# A nanobody against a ribosomal protein bS18 acetyltransferase

A glycine on a helix of the target, lacking a side chain, leaves the backbone open to an approaching binder. The target is [ribosomal protein bS18]-alanine N-acetyltransferase from Oscillospiraceae, and the binder is a nanobody, numbered sequentially along its chain. All structures and effects here come from a predictive model, and real binding may differ.

Target: MNKKITVIPMERRHIKEVAQLEALCFSKPWSEQGLLSELVNGTAHFFVAQNEGETIGYIGMHIVCDEAYIANLAVHPGHRKKGVGRTLLHMAQGFALGMGAKFLSLEVRQSNQPAISLYRSEGFKTAGRRKGFYTQPKEDALILTLLFD

Starting nanobody: EVQLVESGGGLVQPGGSLRLSCAASGVTAEIIMMGWFRQAPGKGREFVATHFELGGLSRTNYADSVKGRFTISRDNAGNSVYLQMNSLRAEDTAVYYCLFFLYDPSDDSRFSFYWGQGTQVTVSS

The predicted pose of the binder on its target:
Amino acid sequence: MNKKITVIPMERRHIKEVAQLEALCFSKPWSEQGLLSELVNGTAHFFVAQNEGETIGYIGMHIVCDEAYIANLAVHPGHRKKGVGRTLLHMAQGFALGMGAKFLSLEVRQSNQPAISLYRSEGFKTAGRRKGFYTQPKEDALILTLLFD
Amino acid sequence: EVQLVESGGGLVQPGGSLRLSCAASGVTAEIIMMGWFRQAPGKGREFVATHFELGGLSRTNYADSVKGRFTISRDNAGNSVYLQMNSLRAEDTAVYYCLFFLYDPSDDSRFSFYWGQGTQVTVSS
């Protein structure tokens, strides 16, 4: 018995914990209201990772027609390097494929090597770059895309 | 080991009906999605219908081209999935594949796709 990671759909009851996770992980965290807005958005699909009932990560994506985009992926700093990010990413891949998506794509800070390494280990490849996409600090984004075959 | 066996394909006239079945054996993990994809000659694999079930969320999705004509369903045990295809058209001609997506929290891989071998559906007069 060990590091069990359970992945379930995000619900209203998870919003406070996810907002706290956002504040730990990002300089411009989504608010509780912003997260709630995403839950009622018909194209949004959000999942939480839990360990013994505690929310330790989440992933959000949008699916429109046959296109899927990861909006956010966050892992609690105290639970990093335990496979949580990969588990969430696998769920997103499977869900996107099962919803009829042809690909799953995302933007990531070009300096975020840990995230880039994770995405590449899962078969994502560089599809482009968006100059000056991020602020605080200003930074280019890499566009990473996984094609479903 | 998980194995998927499809059946129910065949030759049918336009306007006809077919019922596809896919039975899974060797399943020891939670089945969180099951569904059908199809591939016509010279084309990529196309989403047809899926049923997703996880954590109390239940969602059924259909491709626009089959909505209202096709119905996905499952048996009570949840290890078989079906596709009822009504009002068939020539454009529905394809090899149909079933797909299961499993979640096993005790496995390092955790999530796995399983595809069937495919069953041919031909709609021709």

That glycine is target G98, on the helix spanning T87 to M99. Substitutions are always in the binder, and each mutant is compared with the parent sequence, the best design so far.

## The helix face

What does T50L+G55V do? In CDR2, T50 rests against target G98 and hydrogen-bonds to its backbone, while G55 grazes target P9 and E11.

Prediction: The mutant ranks far worse, with no reliable binding position. Leucine cannot make threonine's hydrogen bond, a possible cause, though valine may also contribute.

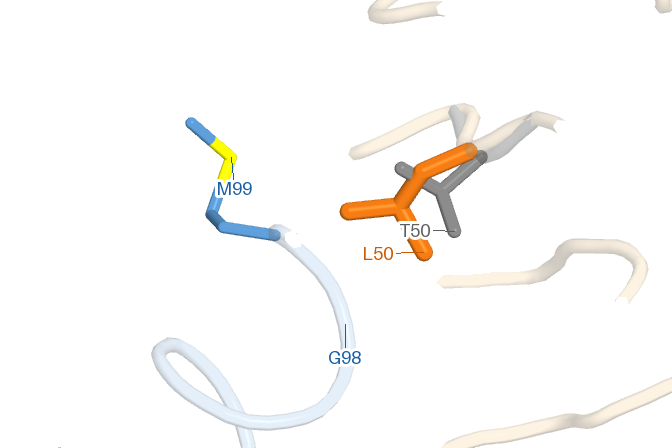
T50L laid onto the parent's pose near target G98 and M99, with the old side chain gray, the new one orange and target residues blue. Here and below, any dashes link polar atoms that lie close in one sampled model; some don't hold up in repeat predictions, and the text doesn't count them.

How does F111L+F113L fare? In CDR3, F111 lies against target V7, T87, H90 and M91, and F113 against target G94 and L97.

Prediction: It is a much poorer predicted binder, and the model cannot place it with confidence. Losing both rings probably leaves too much of the helix uncovered.

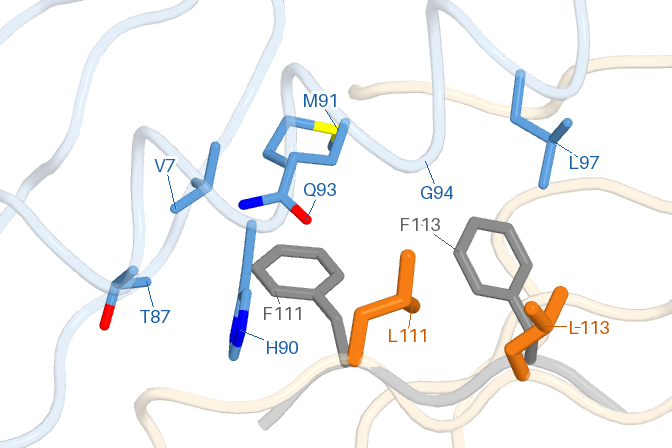
F111L+F113L laid onto the parent's pose beside target V7, T87, H90, M91, G94 and L97.

What follows from F52W+F101P? F52 in CDR2 contacts target F47 and F95, and F101 in CDR3 covers target M91 and G94.

Prediction: Predicted affinity decreases sharply, and no dependable pose emerges. Tryptophan may be too bulky, or proline may distort CDR3.

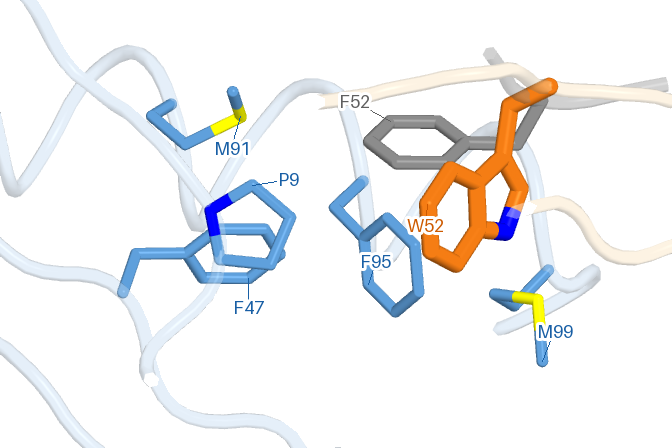
F52W laid onto the parent's pose among target P9, F47, M91, F95 and M99.

## CDR3 and the target's N-terminus

Does D107N+D108N matter? Neither CDR3 aspartate touches the target consistently.

Prediction: The mutant ranks better and becomes the parent sequence. The asparagines make no steady contact either, so contacts do not explain the gain from removing these negative charges.

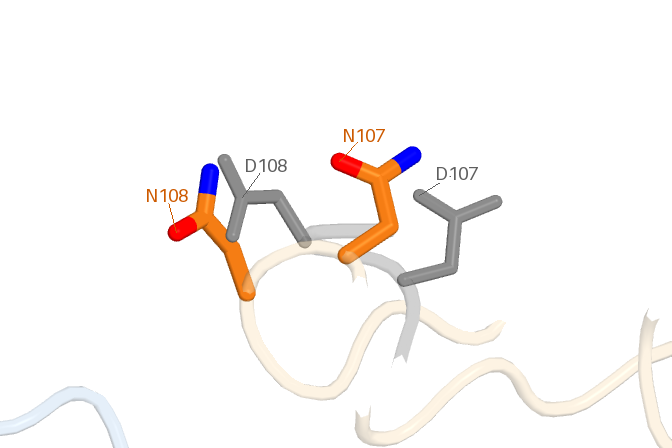
D107N+D108N, with no target residue near enough to draw.

What about L99G+Y103I, also in CDR3? L99 brushes target L97, while Y103 hydrogen-bonds to the backbone of target I5 and leans on target T87.

Prediction: The modelled interaction gets much weaker, and its geometry is uncertain. Isoleucine lacks tyrosine's hydroxyl, and glycine may loosen the loop's base.

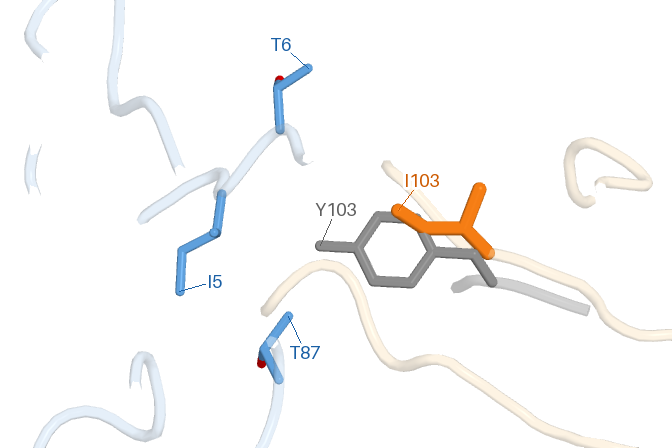
Y103I near target I5, T6 and T87.

How does S106D+S109G compare? S106 has no lasting contact. S109 touches target I5 and bonds through its own backbone to target T87.

Prediction: Predicted affinity increases greatly, and both substitutions are kept. D106 forms a salt bridge with target K4, G109 retains the backbone bond, and Y103 gains a hydrogen bond to the backbone of target V7. Binder L57 also reaches target F47 and F95. Charge pairing and a more pliable loop could both help.

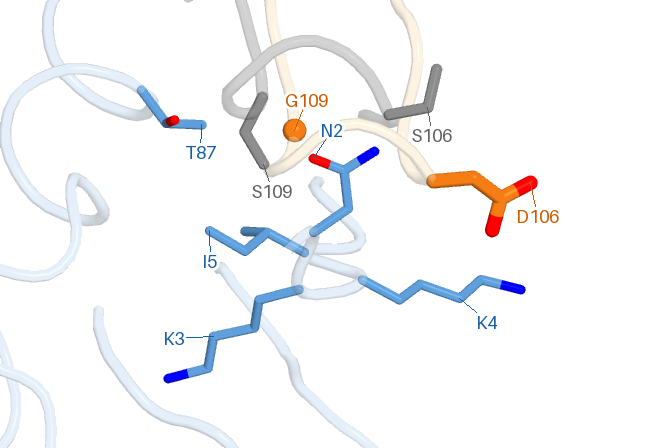
S106D+S109G beside target N2, K3, K4, I5 and T87.

What happens with T50R+D106R? T50 holds target G98, and D106 pairs with target K4.

Prediction: The pair is predicted to destabilize the complex severely, leaving no trustworthy pose. Arginine could crowd the helix at position 50 and repel the target's lysine at 106.

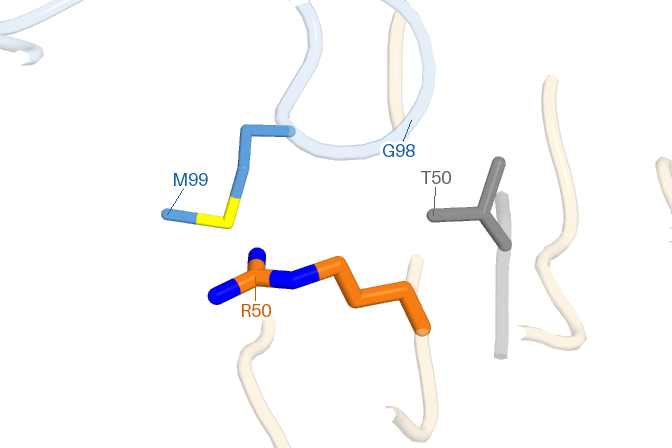
T50R near target G98 and M99.

What does N107T change? In this parent, N107 hydrogen-bonds to target N2.

Prediction: The mutant ranks worse. T107 only skims target N2 and K3, suggesting that asparagine's longer reach is needed for that bond.

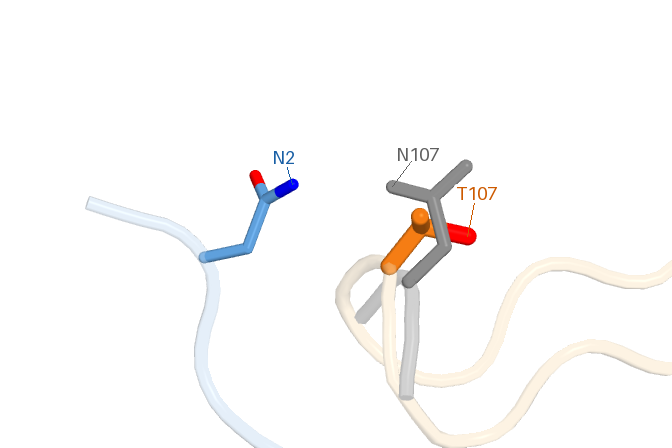
N107T beside target N2.

## The hydrophobic patch and its edges

How does F111I fare? The F111 ring spans target V7, T87, H90 and M91.

Prediction: The modelled interaction gets weaker. I111 keeps target H90 and M91 but loses V7 and T87. A broad ring seems to bridge strand and helix better than a smaller aliphatic group.

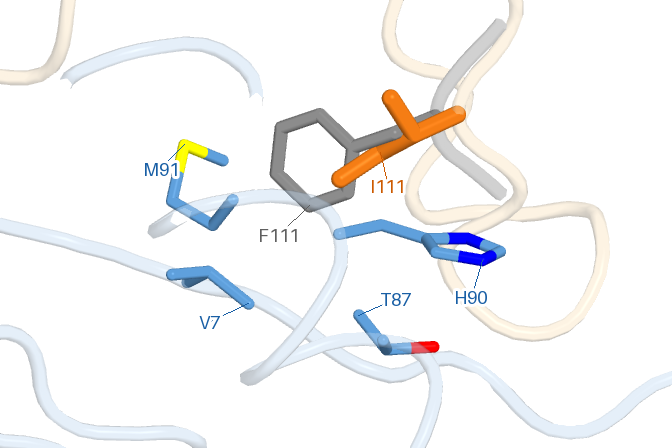
F111I among target V7, T87, H90 and M91.

What comes of F52G+G109D? F52 rests on target F95, and the G109 backbone bonds to target T87.

Prediction: This is a poorer predicted binder, and it docks differently. G52 has no steady contact, while D109 forms a salt bridge with target R109 and touches target Y134. Those contacts belong to another pose and say little about the original site.

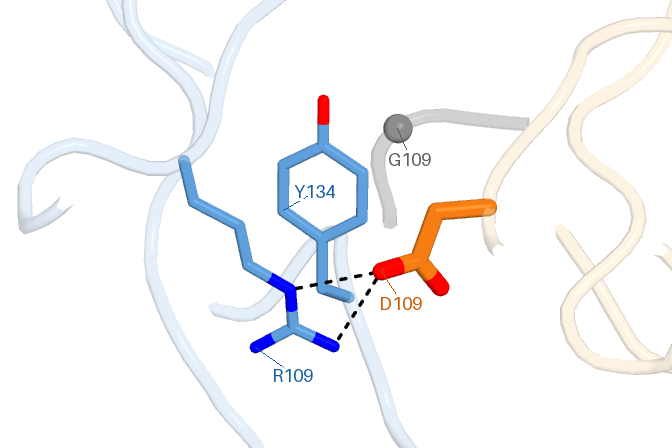
G109D near target R109 and Y134, with the parent laid onto the mutant's pose.

Does I32V make a difference? I32 in CDR1 touched target M91 at the start but has no consistent contact in this parent.

Prediction: The mutant ranks better, so V32 is carried forward. Valine also stays clear of the target, and binder N108 stops packing against target N2. The contacts leave this gain unexplained.

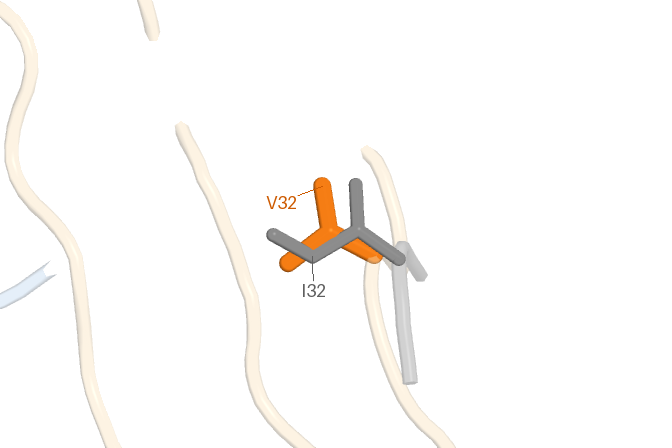
I32V, with no target residue within drawing range.

What about L54V in CDR2? L54 nestles against target V7 and F47.

Prediction: Predicted affinity decreases steeply. V54 touches target M91 instead, binder L57 leaves target F47, and Y103 loses its hold on target V7. The shorter side chain probably fills this patch poorly and unsettles its neighbours.

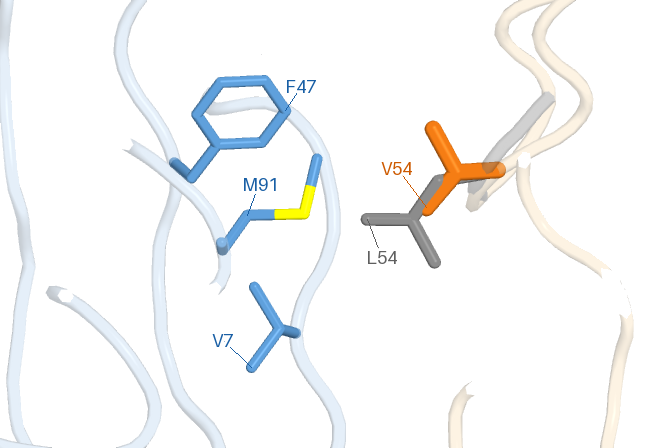
L54V among target V7, F47 and M91.

## CDR3 along the strand and helix

What does D106S+N107P do? D106 now only grazes target N2, K3 and K4, while N107 hydrogen-bonds to target N2.

Prediction: The mutant ranks worse. S106 makes no steady contact, and P107 merely brushes target K3 and K4. Binder N108 and Y103 lose their bonds to the backbone of target K3 and V7, respectively. Proline may bend the loop out of register, though the lost charge could also matter.

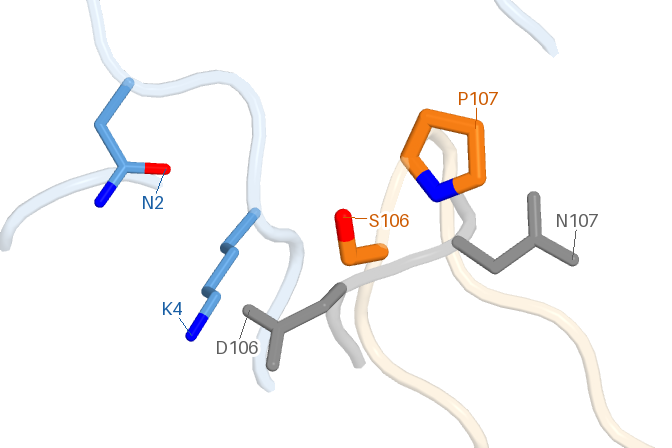
D106S+N107P near target N2 and K4.

What if a hydroxyl moves, as in Y103F+F113Y? Y103 hydrogen-bonds to the backbone of target I5 and V7, and F113 lies on target Q93, G94 and L97.

Prediction: The modelled interaction gets far weaker. F103 touches target I5 and V7 without bonding to them, and N108 loses a hydrogen bond to target K3. Y113 adds bonds to the backbone of target Q93 and G94, which either fail to compensate or carry a cost of their own.

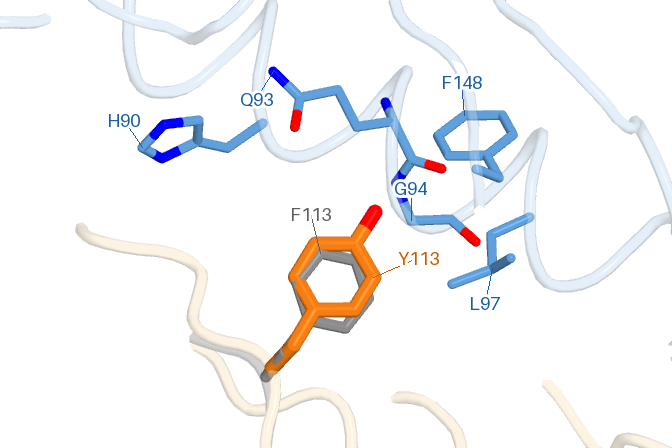
F113Y beside target H90, Q93, G94, L97 and F148.

How does R110K+F113L compare? R110 lightly touches target T87, and F113 covers target Q93, G94 and L97.

Prediction: The pair is predicted to stabilize the complex and joins the parent sequence. K110 still only grazes target T87, and L113 just reaches target L97, so contacts do not account for the gain. The ring at 113 appears dispensable here, which points to F111L, or the combined loss, as the problem in F111L+F113L.

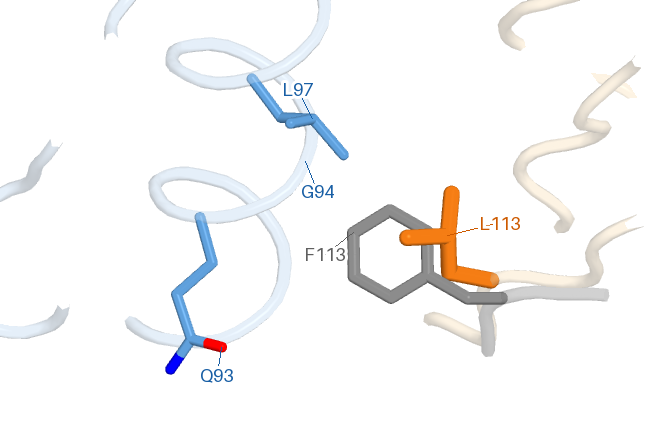
F113L beside target Q93, G94 and L97.

## CDR2 and the neighbouring CDR3 loop

What follows from T50N+G55A? T50 both packs against and hydrogen-bonds to target G98, while G55 skims target I8 and P9.

Prediction: The mutant is a poorer predicted binder. N50 keeps the bond but loses the packing, and A55 meets target I8. Binder P105 and N108 lose backbone pairing with target I5 and K3. Threonine's compact shape may matter alongside its hydroxyl, but alanine could share the blame.

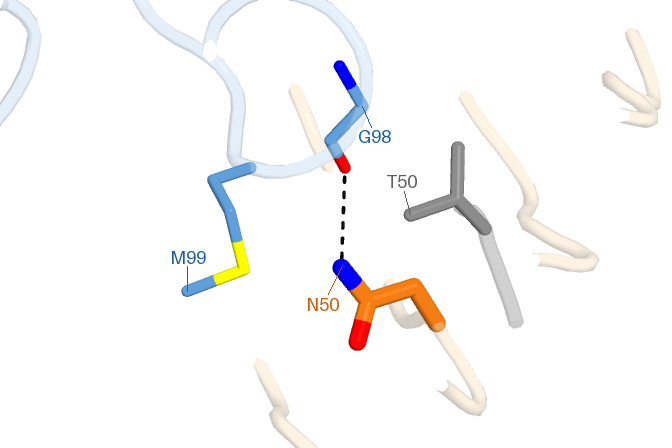
T50N near target G98 and M99.

What does R59Q+G109Y bring? R59 in CDR2 brushes target H45 and M99, and the G109 backbone bonds to target T87.

Prediction: Predicted affinity decreases. Q59 grazes only target M99. Y109 keeps the backbone bond, hydrogen-bonds to the backbone of target K3 and packs against target K4 and I5. However, L57 leaves target P9 and F47, and Y103 loses its bond to target V7, so the added bulk may displace more useful contacts.

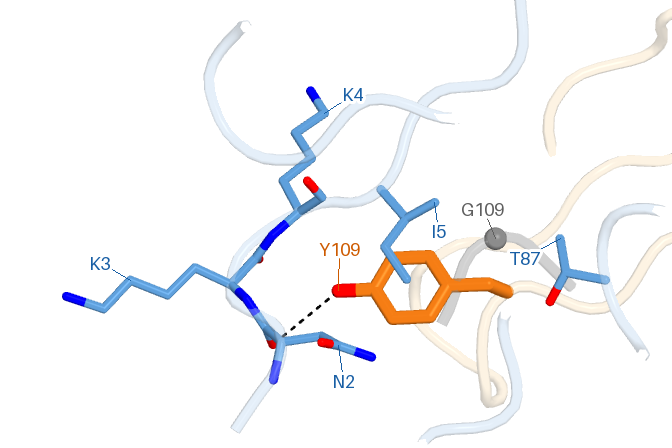
G109Y beside target N2, K3, K4, I5 and T87.

## The whole interface

The best design carries I32V+S106D+D107N+D108N+S109G+R110K+F113L. It ranks far better than the start, and its interface is predicted with confidence.

Final nanobody: EVQLVESGGGLVQPGGSLRLSCAASGVTAEIVMMGWFRQAPGKGREFVATHFELGGLSRTNYADSVKGRFTISRDNAGNSVYLQMNSLRAEDTAVYYCLFFLYDPDNNGKFSLYWGQGTQVTVSS

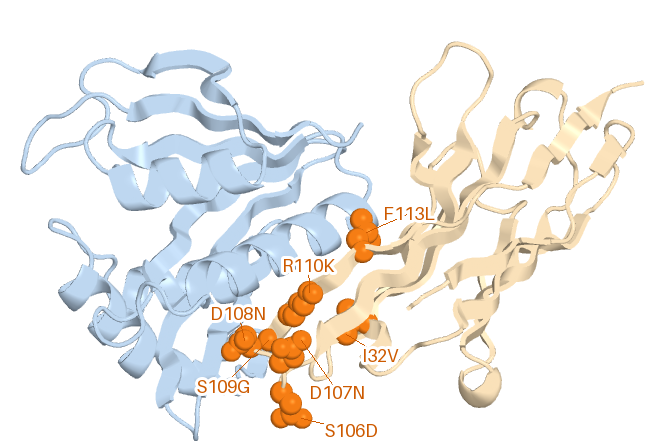
The final complex, with the target pale blue, the binder pale orange and substituted side chains as orange spheres.

The predictions favor hydrophobic cover over the target's helix and adjoining strands. Binder F111 bridges target V7 and the helix, F101 covers target M91 and G94, and F52, L54 and L57 fill the patch around target F47 and F95. At target G98, they favor the compact, hydrogen-bonding T50.

Along the target's N-terminus, they favor polar partners: the Y103 hydroxyl for the backbone of target I5 and V7, acidic D106 for target K4, N107 and N108 for target N2 and K3, and a small G109 beside target T87.

The clearest things to avoid are smaller side chains at binder positions 54 and 111 and threonine at 107. Paired substitutions also caution against bulk at 50 or 109, positive charge at 106 and losing the hydroxyl at 103.